# Tuning a nanobody against oligoribonuclease

The target was oligoribonuclease from Actinomycetes.

Target sequence: MSISSERIVWIDCEMTGLDVEDDALVEVGVLVTDADLNILGSGVEFVIKPGDESPAGALENMNDFVRSMHEASGLLPDIEHGVSMDYAQEQVLRYIKKYVPV

Starting nanobody, numbered sequentially rather than by an antibody scheme: QVQLVESGGGLVQAGGTLKLSCAASGSTRGIVQMAWYRQAPGKQRELVASILKFGATAYADSVKGRFTISKDNAENTLYLRMNSLKPEDTAVYYCKATKLGGYDSYDYWGQGTQVTVSS

Here is the predicted structure of the unmutated complex.
Amino acid sequence: MSISSERIVWIDCEMTGLDVEDDALVEVGVLVTDADLNILGSGVEFVIKPGDESPAGALENMNDFVRSMHEASGLLPDIEHGVSMDYAQEQVLRYIKKYVPV
Amino acid sequence: QVQLVESGGGLVQAGGTLKLSCAASGSTRGIVQMAWYRQAPGKQRELVASILKFGATAYADSVKGRFTISKDNAENTLYLRMNSLKPEDTAVYYCKATKLGGYDSYDYWGQGTQVTVSS
Repeated sequence: MSISSERIVWIDCEMTGLDVEDDALVEVGVLVTDADLNILGSGVEFVIKPGDESPAGALENMNDFVRSMHEASGLLPDIEHGVSMDYAQEQVLRYIKKYVPV
Repeated sequence: QVQLVESGGGLVQAGGTLKLSCAASGSTRGIVQMAWYRQAPGKQRELVASILKFGATAYADSVKGRFTISKDNAENTLYLRMNSLKPEDTAVYYCKATKLGGYDSYDYWGQGTQVTVSS
């Protein structure tokens, strides 16, 4: 009976839009918590600059609503200096593996 | 870089209701968890309730069923509705925000608001 040892992975993504085929991931945040929502470690968060793995024109074709939202949050200017998708993936998996055994 | 301002405290009789607010301002992108803590005279600060940006909530056993944490994302305001208040709920209530950046997390605290429950 080790139900109290459960780990929950929380993932939040920001994108250029909601179309999985035409839009790109531009920010990822990940938390691991226990059942009481205590955060394990410090979490991770990365702004991502879309590369060749992403649909062409994802940044340029962002609609005005989405663009205004990311500008207001402060995300939009940070994208040009974001990490690669591969780097973010590696760091997210490292964090999850550290706090979610097996 | 994140400022938290609590309000809504006061004096209330046992069995009464109060609603606390915590307005967040500044660089609020990256806040992943907000919480209410309280500290009674002579005691250590204790967690009352928390809410993740994803909407999941947790409560201390002593307040379950009586208190409700909620958040208005459009206004960046955290709430605590306190029902069926008891004298032992008397404390200064603090708002906390946890913000992520890269591999680090940062905690921000408000100044606190006094809640006094008379019998």

All structures and binding effects described here were computed, not measured in a laboratory.

## Trial 1: Position 102

The first mutation changed glycine 102 to leucine in the binder's CDR3 loop. By the model's reckoning, the variant was a weaker binder than the starting design, which remained the template, the best design so far.

Gly102 had made a backbone-to-backbone hydrogen bond with Glu45 on a target strand. Leucine touched the target's Phe46 but lost that bond, and the binder's neighbouring Tyr103 lost contacts with target residues Ser42, Phe46 and Gln91. The added bulk may have unseated the loop.

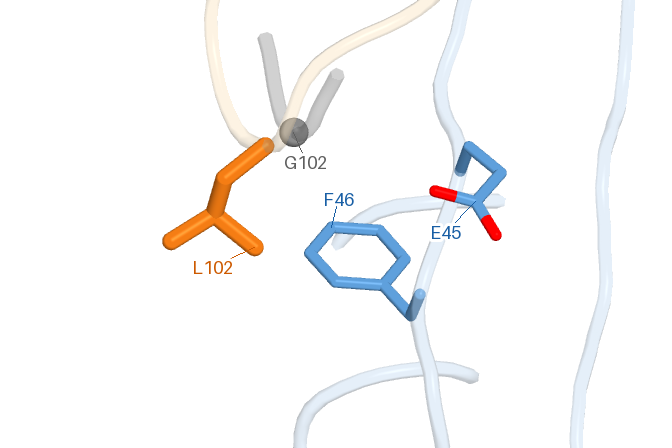
Glycine 102 to leucine beside Glu45 and Phe46, with the old residue in gray, the new in orange and the target's residues in blue. Here and below, any dashes link polar atoms that lie close in one sampled model; only those that persist from model to model count as bonds in the text.

## Trial 2: Position 100

Mutating leucine 100 to valine, also in CDR3, boosted predicted affinity, and the variant became the template.

Leucine had rested against the target's Leu31, Gly43 and Glu45. Valine gave up Leu31 and picked up Val44, so it lay along a continuous stretch of the target chain. Short, beta-branched side chains favor extended backbones, which may suit a loop running beside a strand.

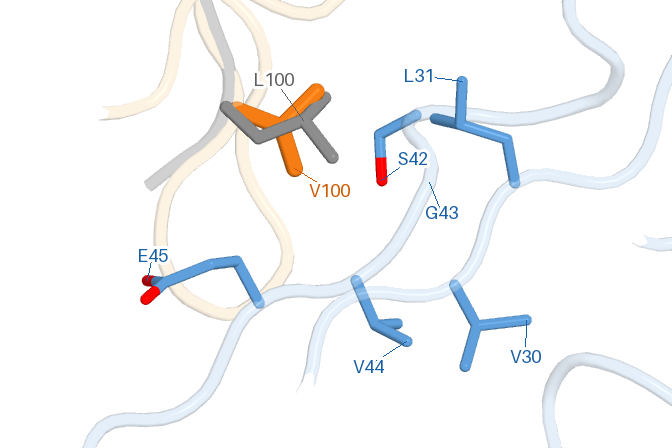
Leucine 100 to valine, with target residues Leu31, Gly43, Val44 and Glu45.

## Trial 3: Positions 29, 50 and 52

This trial combined arginine 29 to lysine in CDR1 with serine 50 to proline and leucine 52 to phenylalanine in CDR2. The modelled interface was far less stable, and the template was kept.

In the template, Arg29 formed salt bridges with the target's Glu27, Glu45 and Asp78. Leu52 sat against the target's Trp10 and Leu37, and Ser50 grazed the latter. The variant could not be placed reliably, so its contacts were unknown and no single mutation could be blamed.

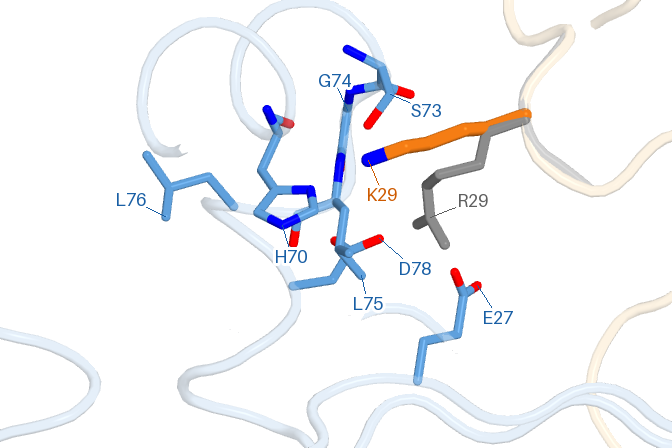
Arginine 29 to lysine, laid onto the earlier design's pose near target residues Glu27, Ser73, Leu75 and Asp78.

## Trial 4: Positions 53, 57 and 105

Next came lysine 53 to arginine and threonine 57 to phenylalanine in CDR2, plus serine 105 to threonine in CDR3. The model judged this variant a weaker binder than the template.

Arg53 kept the salt bridge to the target's Asp12 and added one to Glu45. Thr105 gained a hydrogen bond to the target's Ser42 backbone, while Phe57, like threonine, hardly reached its Leu37. Meanwhile, the binder's Arg29 lost its bridge to Glu45 and its bond to the target's Ser73 backbone. The two arginines may have competed for one acidic partner.

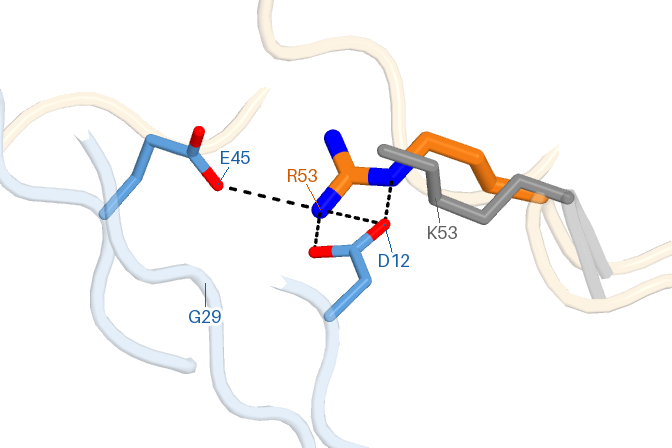
Lysine 53 to arginine, with target residues Asp12, Gly29 and Glu45.

## Trial 5: Position 102

Glycine 102 to leucine, now tried alongside Val100, compromised predicted affinity again and was dropped.

Leucine once more traded the backbone bond with the target's Glu45 for contact with Phe46, and the binder's Tyr103 stopped packing against the target's Gln91. The new hydrophobic contact apparently did not repay those losses.

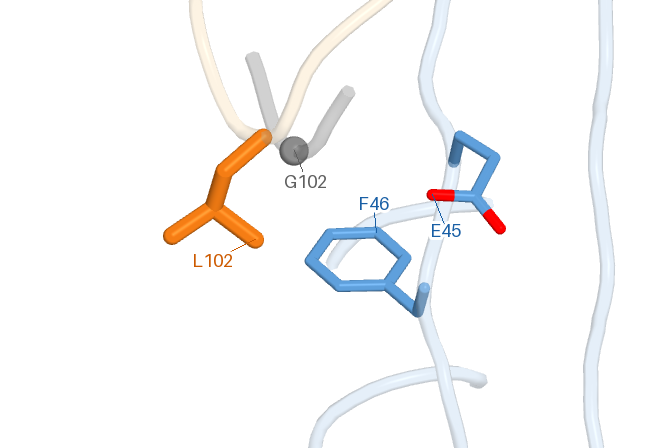
Glycine 102 to leucine, with target residues Glu45 and Phe46.

## Trial 6: Positions 54 and 104

After phenylalanine 54 to aspartate in CDR2 and aspartate 104 to asparagine in CDR3, the modelled interface was about as stable as before. The template stayed.

Phe54 had covered the target's Trp10, Ile11 and Asp12, whereas aspartate reached only Trp10. The binder's Ala56 also lost touch with the target's Leu37, and residue 104 skimmed the target's Ser42 in either form. The contacts did not explain why the lost packing cost so little.

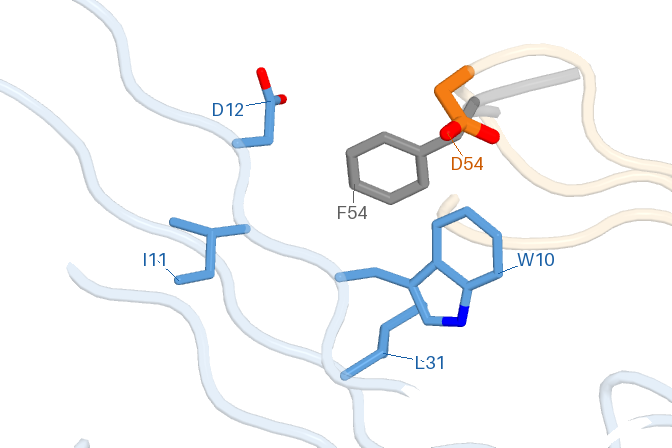
Phenylalanine 54 to aspartate, with target residues Trp10, Ile11, Asp12 and Leu31.

## Trial 7: Positions 56 and 102

The variant carrying alanine 56 to proline in CDR2 and glycine 102 to tyrosine was predicted to bind more weakly than the template.

Proline preserved alanine's contacts with the target's Trp10 and Leu37. Tyrosine spread over the target's Glu45, Phe46 and Val83, but the backbone bond to Glu45 disappeared. That echoed the leucine trials, although a cost from proline could not be excluded.

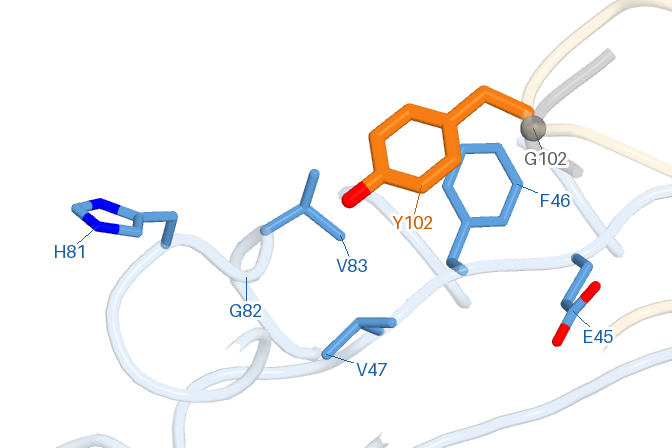
Glycine 102 to tyrosine, with target residues Glu45, Phe46 and Val83.

## Trial 8: Positions 102 and 103

Changing glycine 102 to lysine and tyrosine 103 to serine lowered computed affinity, so neither mutation was kept.

Lys102 lost the backbone bond to the target's Glu45. Tyr103 had hydrogen-bonded to the target's Ser42 and Gln91 and leaned on Val44 and Phe46, while serine merely brushed Ser42. This stretch of CDR3 seemed to have largely let go.

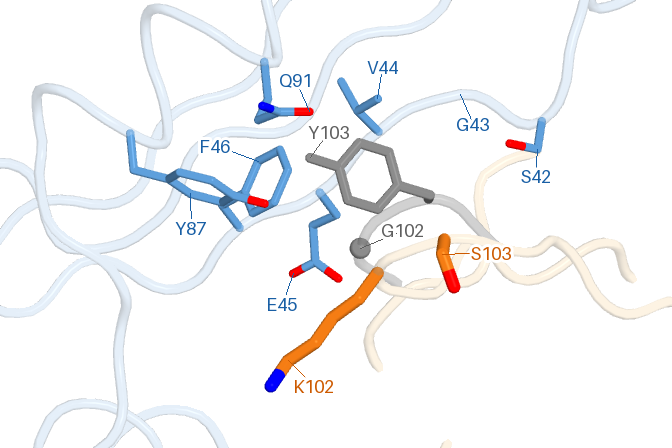
Glycine 102 to lysine and tyrosine 103 to serine, with target residues Ser42, Glu45, Phe46 and Gln91.

## Trial 9: Position 32

With valine 32 to methionine in CDR1, the interface was expected to be about as stable as before, and the template was unchanged.

The longer side chain kept valine's contact with the target's Leu31 and also reached Gly29. The binder's Phe54 gained contact with Leu31 too, but its Arg29 lost the bond to the target's Ser73 backbone. The gains and loss may have cancelled.

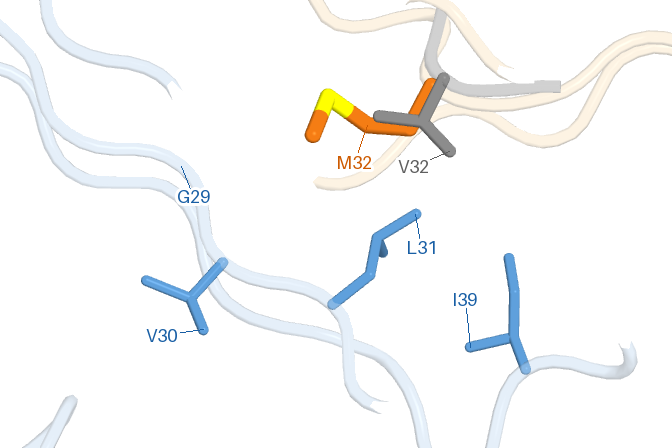
Valine 32 to methionine, with target residues Gly29, Val30, Leu31 and Ile39.

## Trial 10: Positions 103 and 104

This trial paired tyrosine 103 to threonine with aspartate 104 to asparagine. By the model's reckoning, the variant was a stronger binder, and it became the template.

Thr103 kept its backbone bond to the target's Ser42 and its contact with Phe46, while giving up Val44 and Gln91. Asn104 still only skimmed Ser42, and the binder's Arg29 lost its bridge to the target's Glu45. These contacts did not account for the gain. Removing a negative charge near an acidic target may have helped, but neither mutation was tested alone.

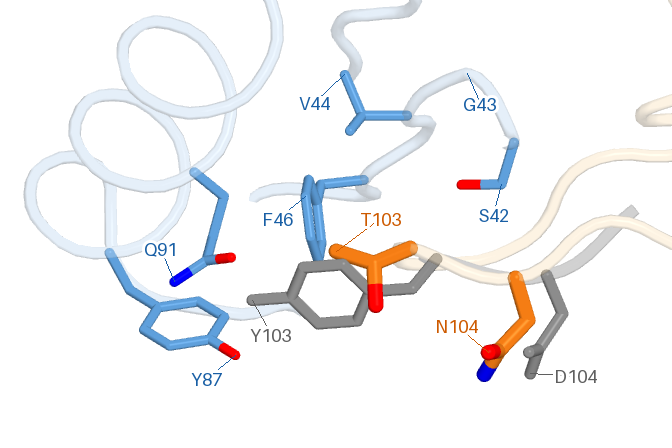
Tyrosine 103 to threonine and aspartate 104 to asparagine, with target residues Ser42, Val44, Phe46 and Gln91.

## Trial 11: Position 102

On the new template, glycine 102 to leucine severely compromised predicted affinity and was discarded.

Leucine again met the target's Phe46 at the expense of the Glu45 backbone bond. The binder's Thr103 also lost both its bond to the target's Ser42 and its contact with Phe46. Without the large tyrosine next door, the loop perhaps had less to fall back on.

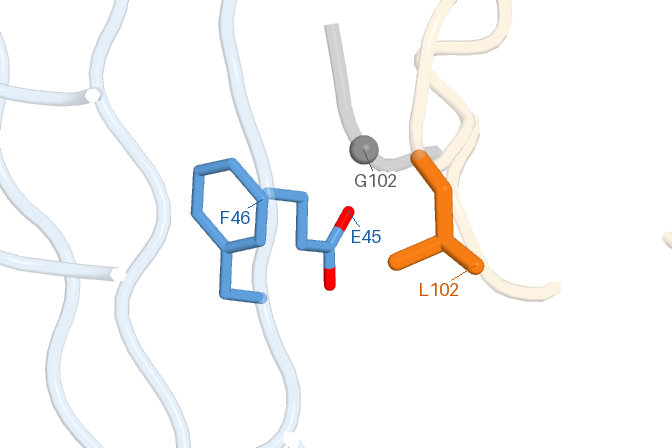
Glycine 102 to leucine, shown against the target's Glu45 and Phe46.

## Trial 12: Positions 33 and 54

After glutamine 33 to proline in CDR1 and phenylalanine 54 to valine, the computed interface was far less stable, so the template stood.

Proline still touched the target's Ile39 but, having no hydrogen-bond donor, lost glutamine's bond to the Leu37 backbone. Valine retained the target's Trp10 and lost Ile11 and Asp12. Elsewhere, the binder's Thr103 left the target's Phe46, though Arg29 regained its Glu45 bridge. Since shrinking residue 54 had been tolerated in trial 6, proline was the likelier culprit, but this was unproven.

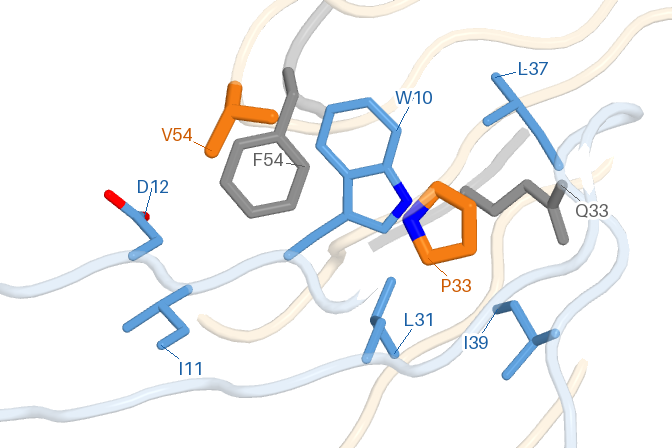
Glutamine 33 to proline and phenylalanine 54 to valine, with target residues Trp10, Ile11, Asp12, Leu37 and Ile39.

## Trial 13: Position 98

Mutating threonine 98 to isoleucine in CDR3 left predicted affinity about the same, and the change was not carried forward.

Threonine had no consistent partner, whereas isoleucine reached the target's Ile39. The binder's Arg29 also recovered its bridge to the target's Glu45. Pairing two hydrophobic side chains made chemical sense, yet the extra contacts brought no clear benefit.

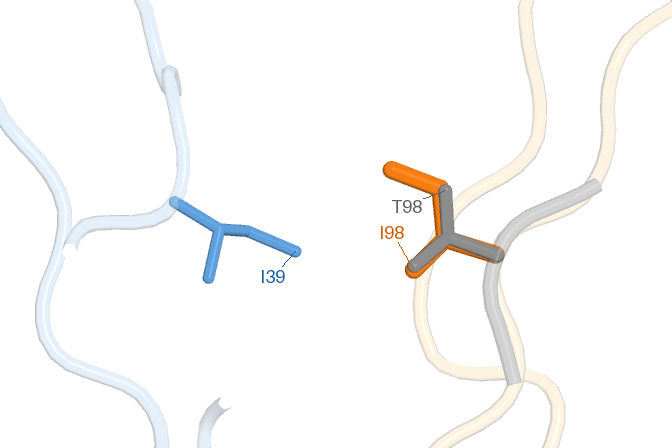
Threonine 98 to isoleucine, with target residue Ile39.

## Trial 14: Positions 29 and 32

Arginine 29 to glutamine and valine 32 to isoleucine gave what the model considered a far weaker binder than the template.

Ile32 kept the target's Leu31 and added Ile39. Gln29, shorter than arginine and uncharged, lost the salt bridges to the target's Glu27 and Asp78, the bond to Ser73 and the close packing around Leu75. Leaving that acidic patch without a positive partner probably mattered most, though the mutations were not separated.

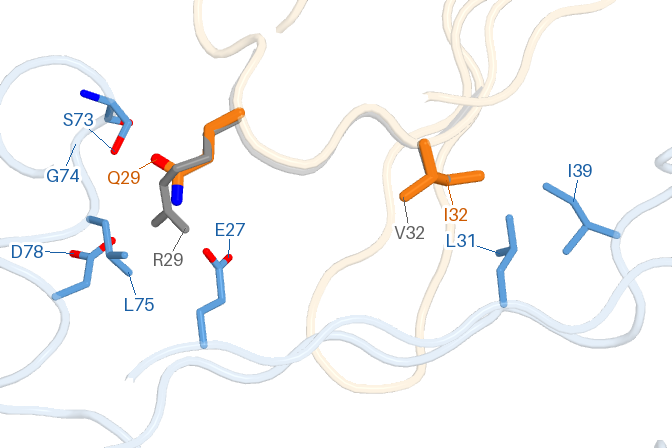
Arginine 29 to glutamine and valine 32 to isoleucine, with target residues Glu27, Leu31, Ile39, Ser73 and Asp78.

## Trial 15: Positions 28, 54 and 101

Each binding loop received a mutation: threonine 28 to isoleucine, phenylalanine 54 to tryptophan and glycine 101 to lysine. The modelled interface was more stable, and all three entered the template.

Trp54 kept phenylalanine's contacts with the target's Trp10, Ile11 and Asp12, extended to Leu31 and hydrogen-bonded to the Ile11 backbone. Its larger ring carries an NH donor that phenylalanine lacks. Residue 28 still had no lasting contact, and residue 101 still only grazed the target's Glu45.

The binder's Arg29 also regained the target's Glu45 while leaving Gly74, and its Thr98 met the target's Ile39. Tryptophan offered the most visible explanation, but lysine's positive charge could have contributed.

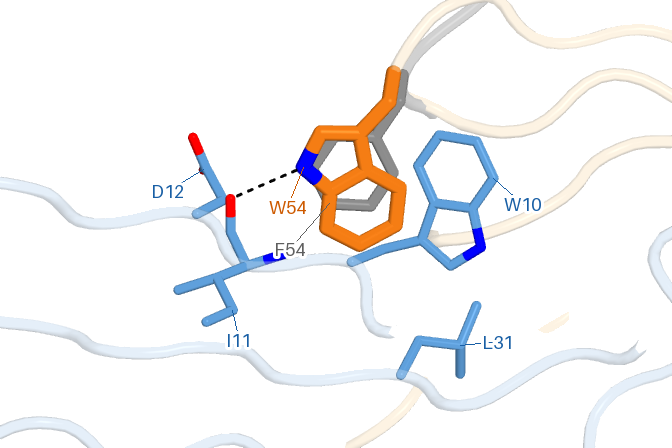
Phenylalanine 54 to tryptophan, with target residues Trp10, Ile11, Asp12 and Leu31.

## Trial 16: Positions 50, 58 and 98

Serine 50 to arginine and alanine 58 to leucine in CDR2 came with threonine 98 to asparagine. The variant was predicted to bind about as well as the template, which was retained.

Where serine had only brushed the target's Leu37, arginine packed against it and hydrogen-bonded to Asn38 and the backbones of Asp36 and Leu37. Leu58 added the target's Asp36 to alanine's Leu37 contact, and Asn98 stayed against its Ile39. The cost of stripping water from polar groups may have offset the new bonds.

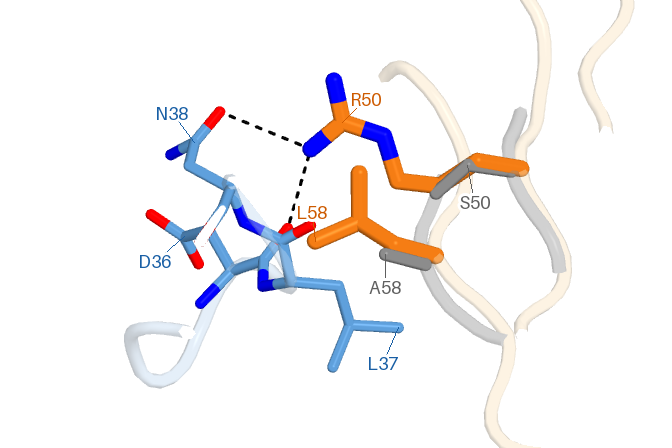
Serine 50 to arginine and alanine 58 to leucine, with target residues Asp36, Leu37 and Asn38.

## Trial 17: Position 52

The single mutation of leucine 52 to arginine sharply reduced computed affinity and was not kept.

Leucine had nestled against the target's Trp10 and Leu37. Arginine stayed on Leu37 and bonded to its backbone but lost Trp10. The binder's Arg29, Gln33 and Trp54 also lost their bonds to the target backbone at Ser73, Leu37 and Ile11, respectively. A long, charged side chain in this hydrophobic spot seemingly disturbed the wider interface.

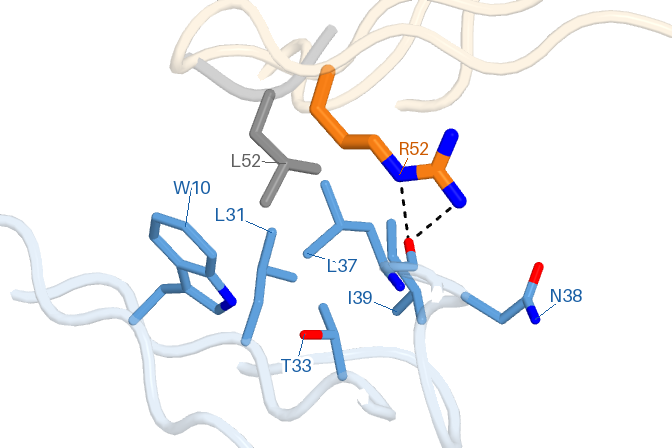
Leucine 52 to arginine, with target residues Trp10, Leu31, Leu37 and Ile39.

## Trial 18: Positions 29 and 102

After arginine 29 to asparagine and glycine 102 to aspartate, the predicted interface was less stable, leaving the template in place.

Asn29 held the bond to the target's Ser73 backbone but lost the bridges to Glu27, Glu45 and Asp78. Asp102, unlike the other replacements for glycine, preserved the backbone bond to the target's Glu45 while touching Phe46. That pointed to the missing arginine, although adding an acid near Glu45 may also have hurt.

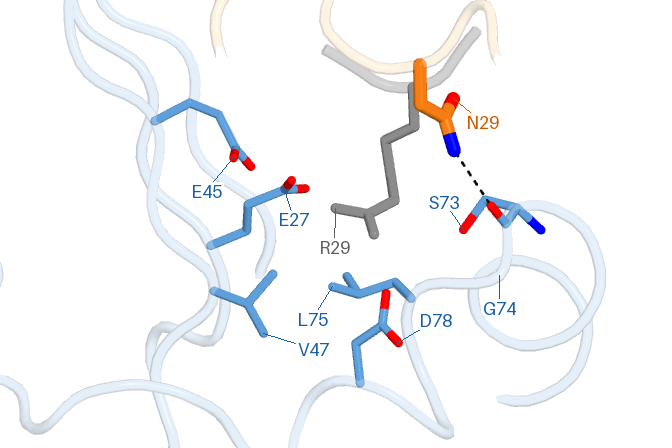
Arginine 29 to asparagine, with target residues Glu27, Glu45, Ser73 and Asp78.

## The final design

The best design came from trial 15 and was predicted to bind far better than the starting nanobody. It carried threonine 28 to isoleucine, phenylalanine 54 to tryptophan, leucine 100 to valine, glycine 101 to lysine, tyrosine 103 to threonine and aspartate 104 to asparagine.

Final sequence: QVQLVESGGGLVQAGGTLKLSCAASGSIRGIVQMAWYRQAPGKQRELVASILKWGATAYADSVKGRFTISKDNAENTLYLRMNSLKPEDTAVYYCKATKVKGTNSYDYWGQGTQVTVSS

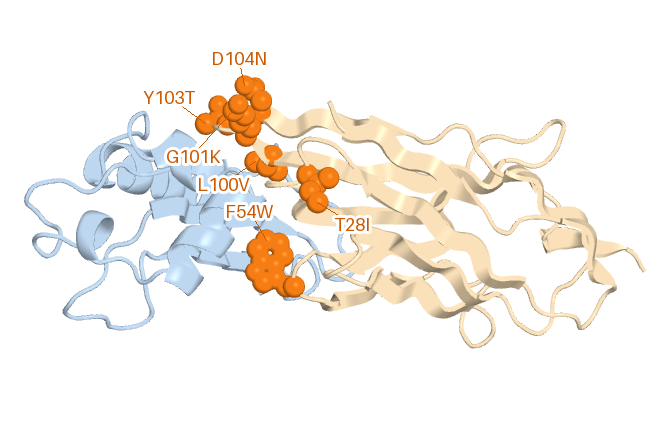
The final complex, with the target in pale blue, the binder in pale orange and side chains that differ from the start as orange spheres.

## What this target wants from a binder

In CDR1, the predictions favored arginine at 29, facing the target's acidic Glu27, Glu45 and Asp78, and glutamine at 33, bonding to its Leu37 backbone. Every variant replacing either fared worse, though each carried other mutations.

In CDR2, they favored hydrophobic cover for the target's Trp10 and Leu37, particularly leucine at 52, where arginine was very costly. The best design also had tryptophan at 54 and kept Lys53 paired with the target's Asp12.

In CDR3, they favored compact residues along the target's Ser42 to Phe46: valine at 100, glycine at 102, and threonine at 103 together with asparagine at 104. The thing to avoid was a bulky residue at 102 that broke the backbone bond to Glu45. Extra contacts from binder positions 32, 50, 58 and 98 brought no clear predicted gain in themselves.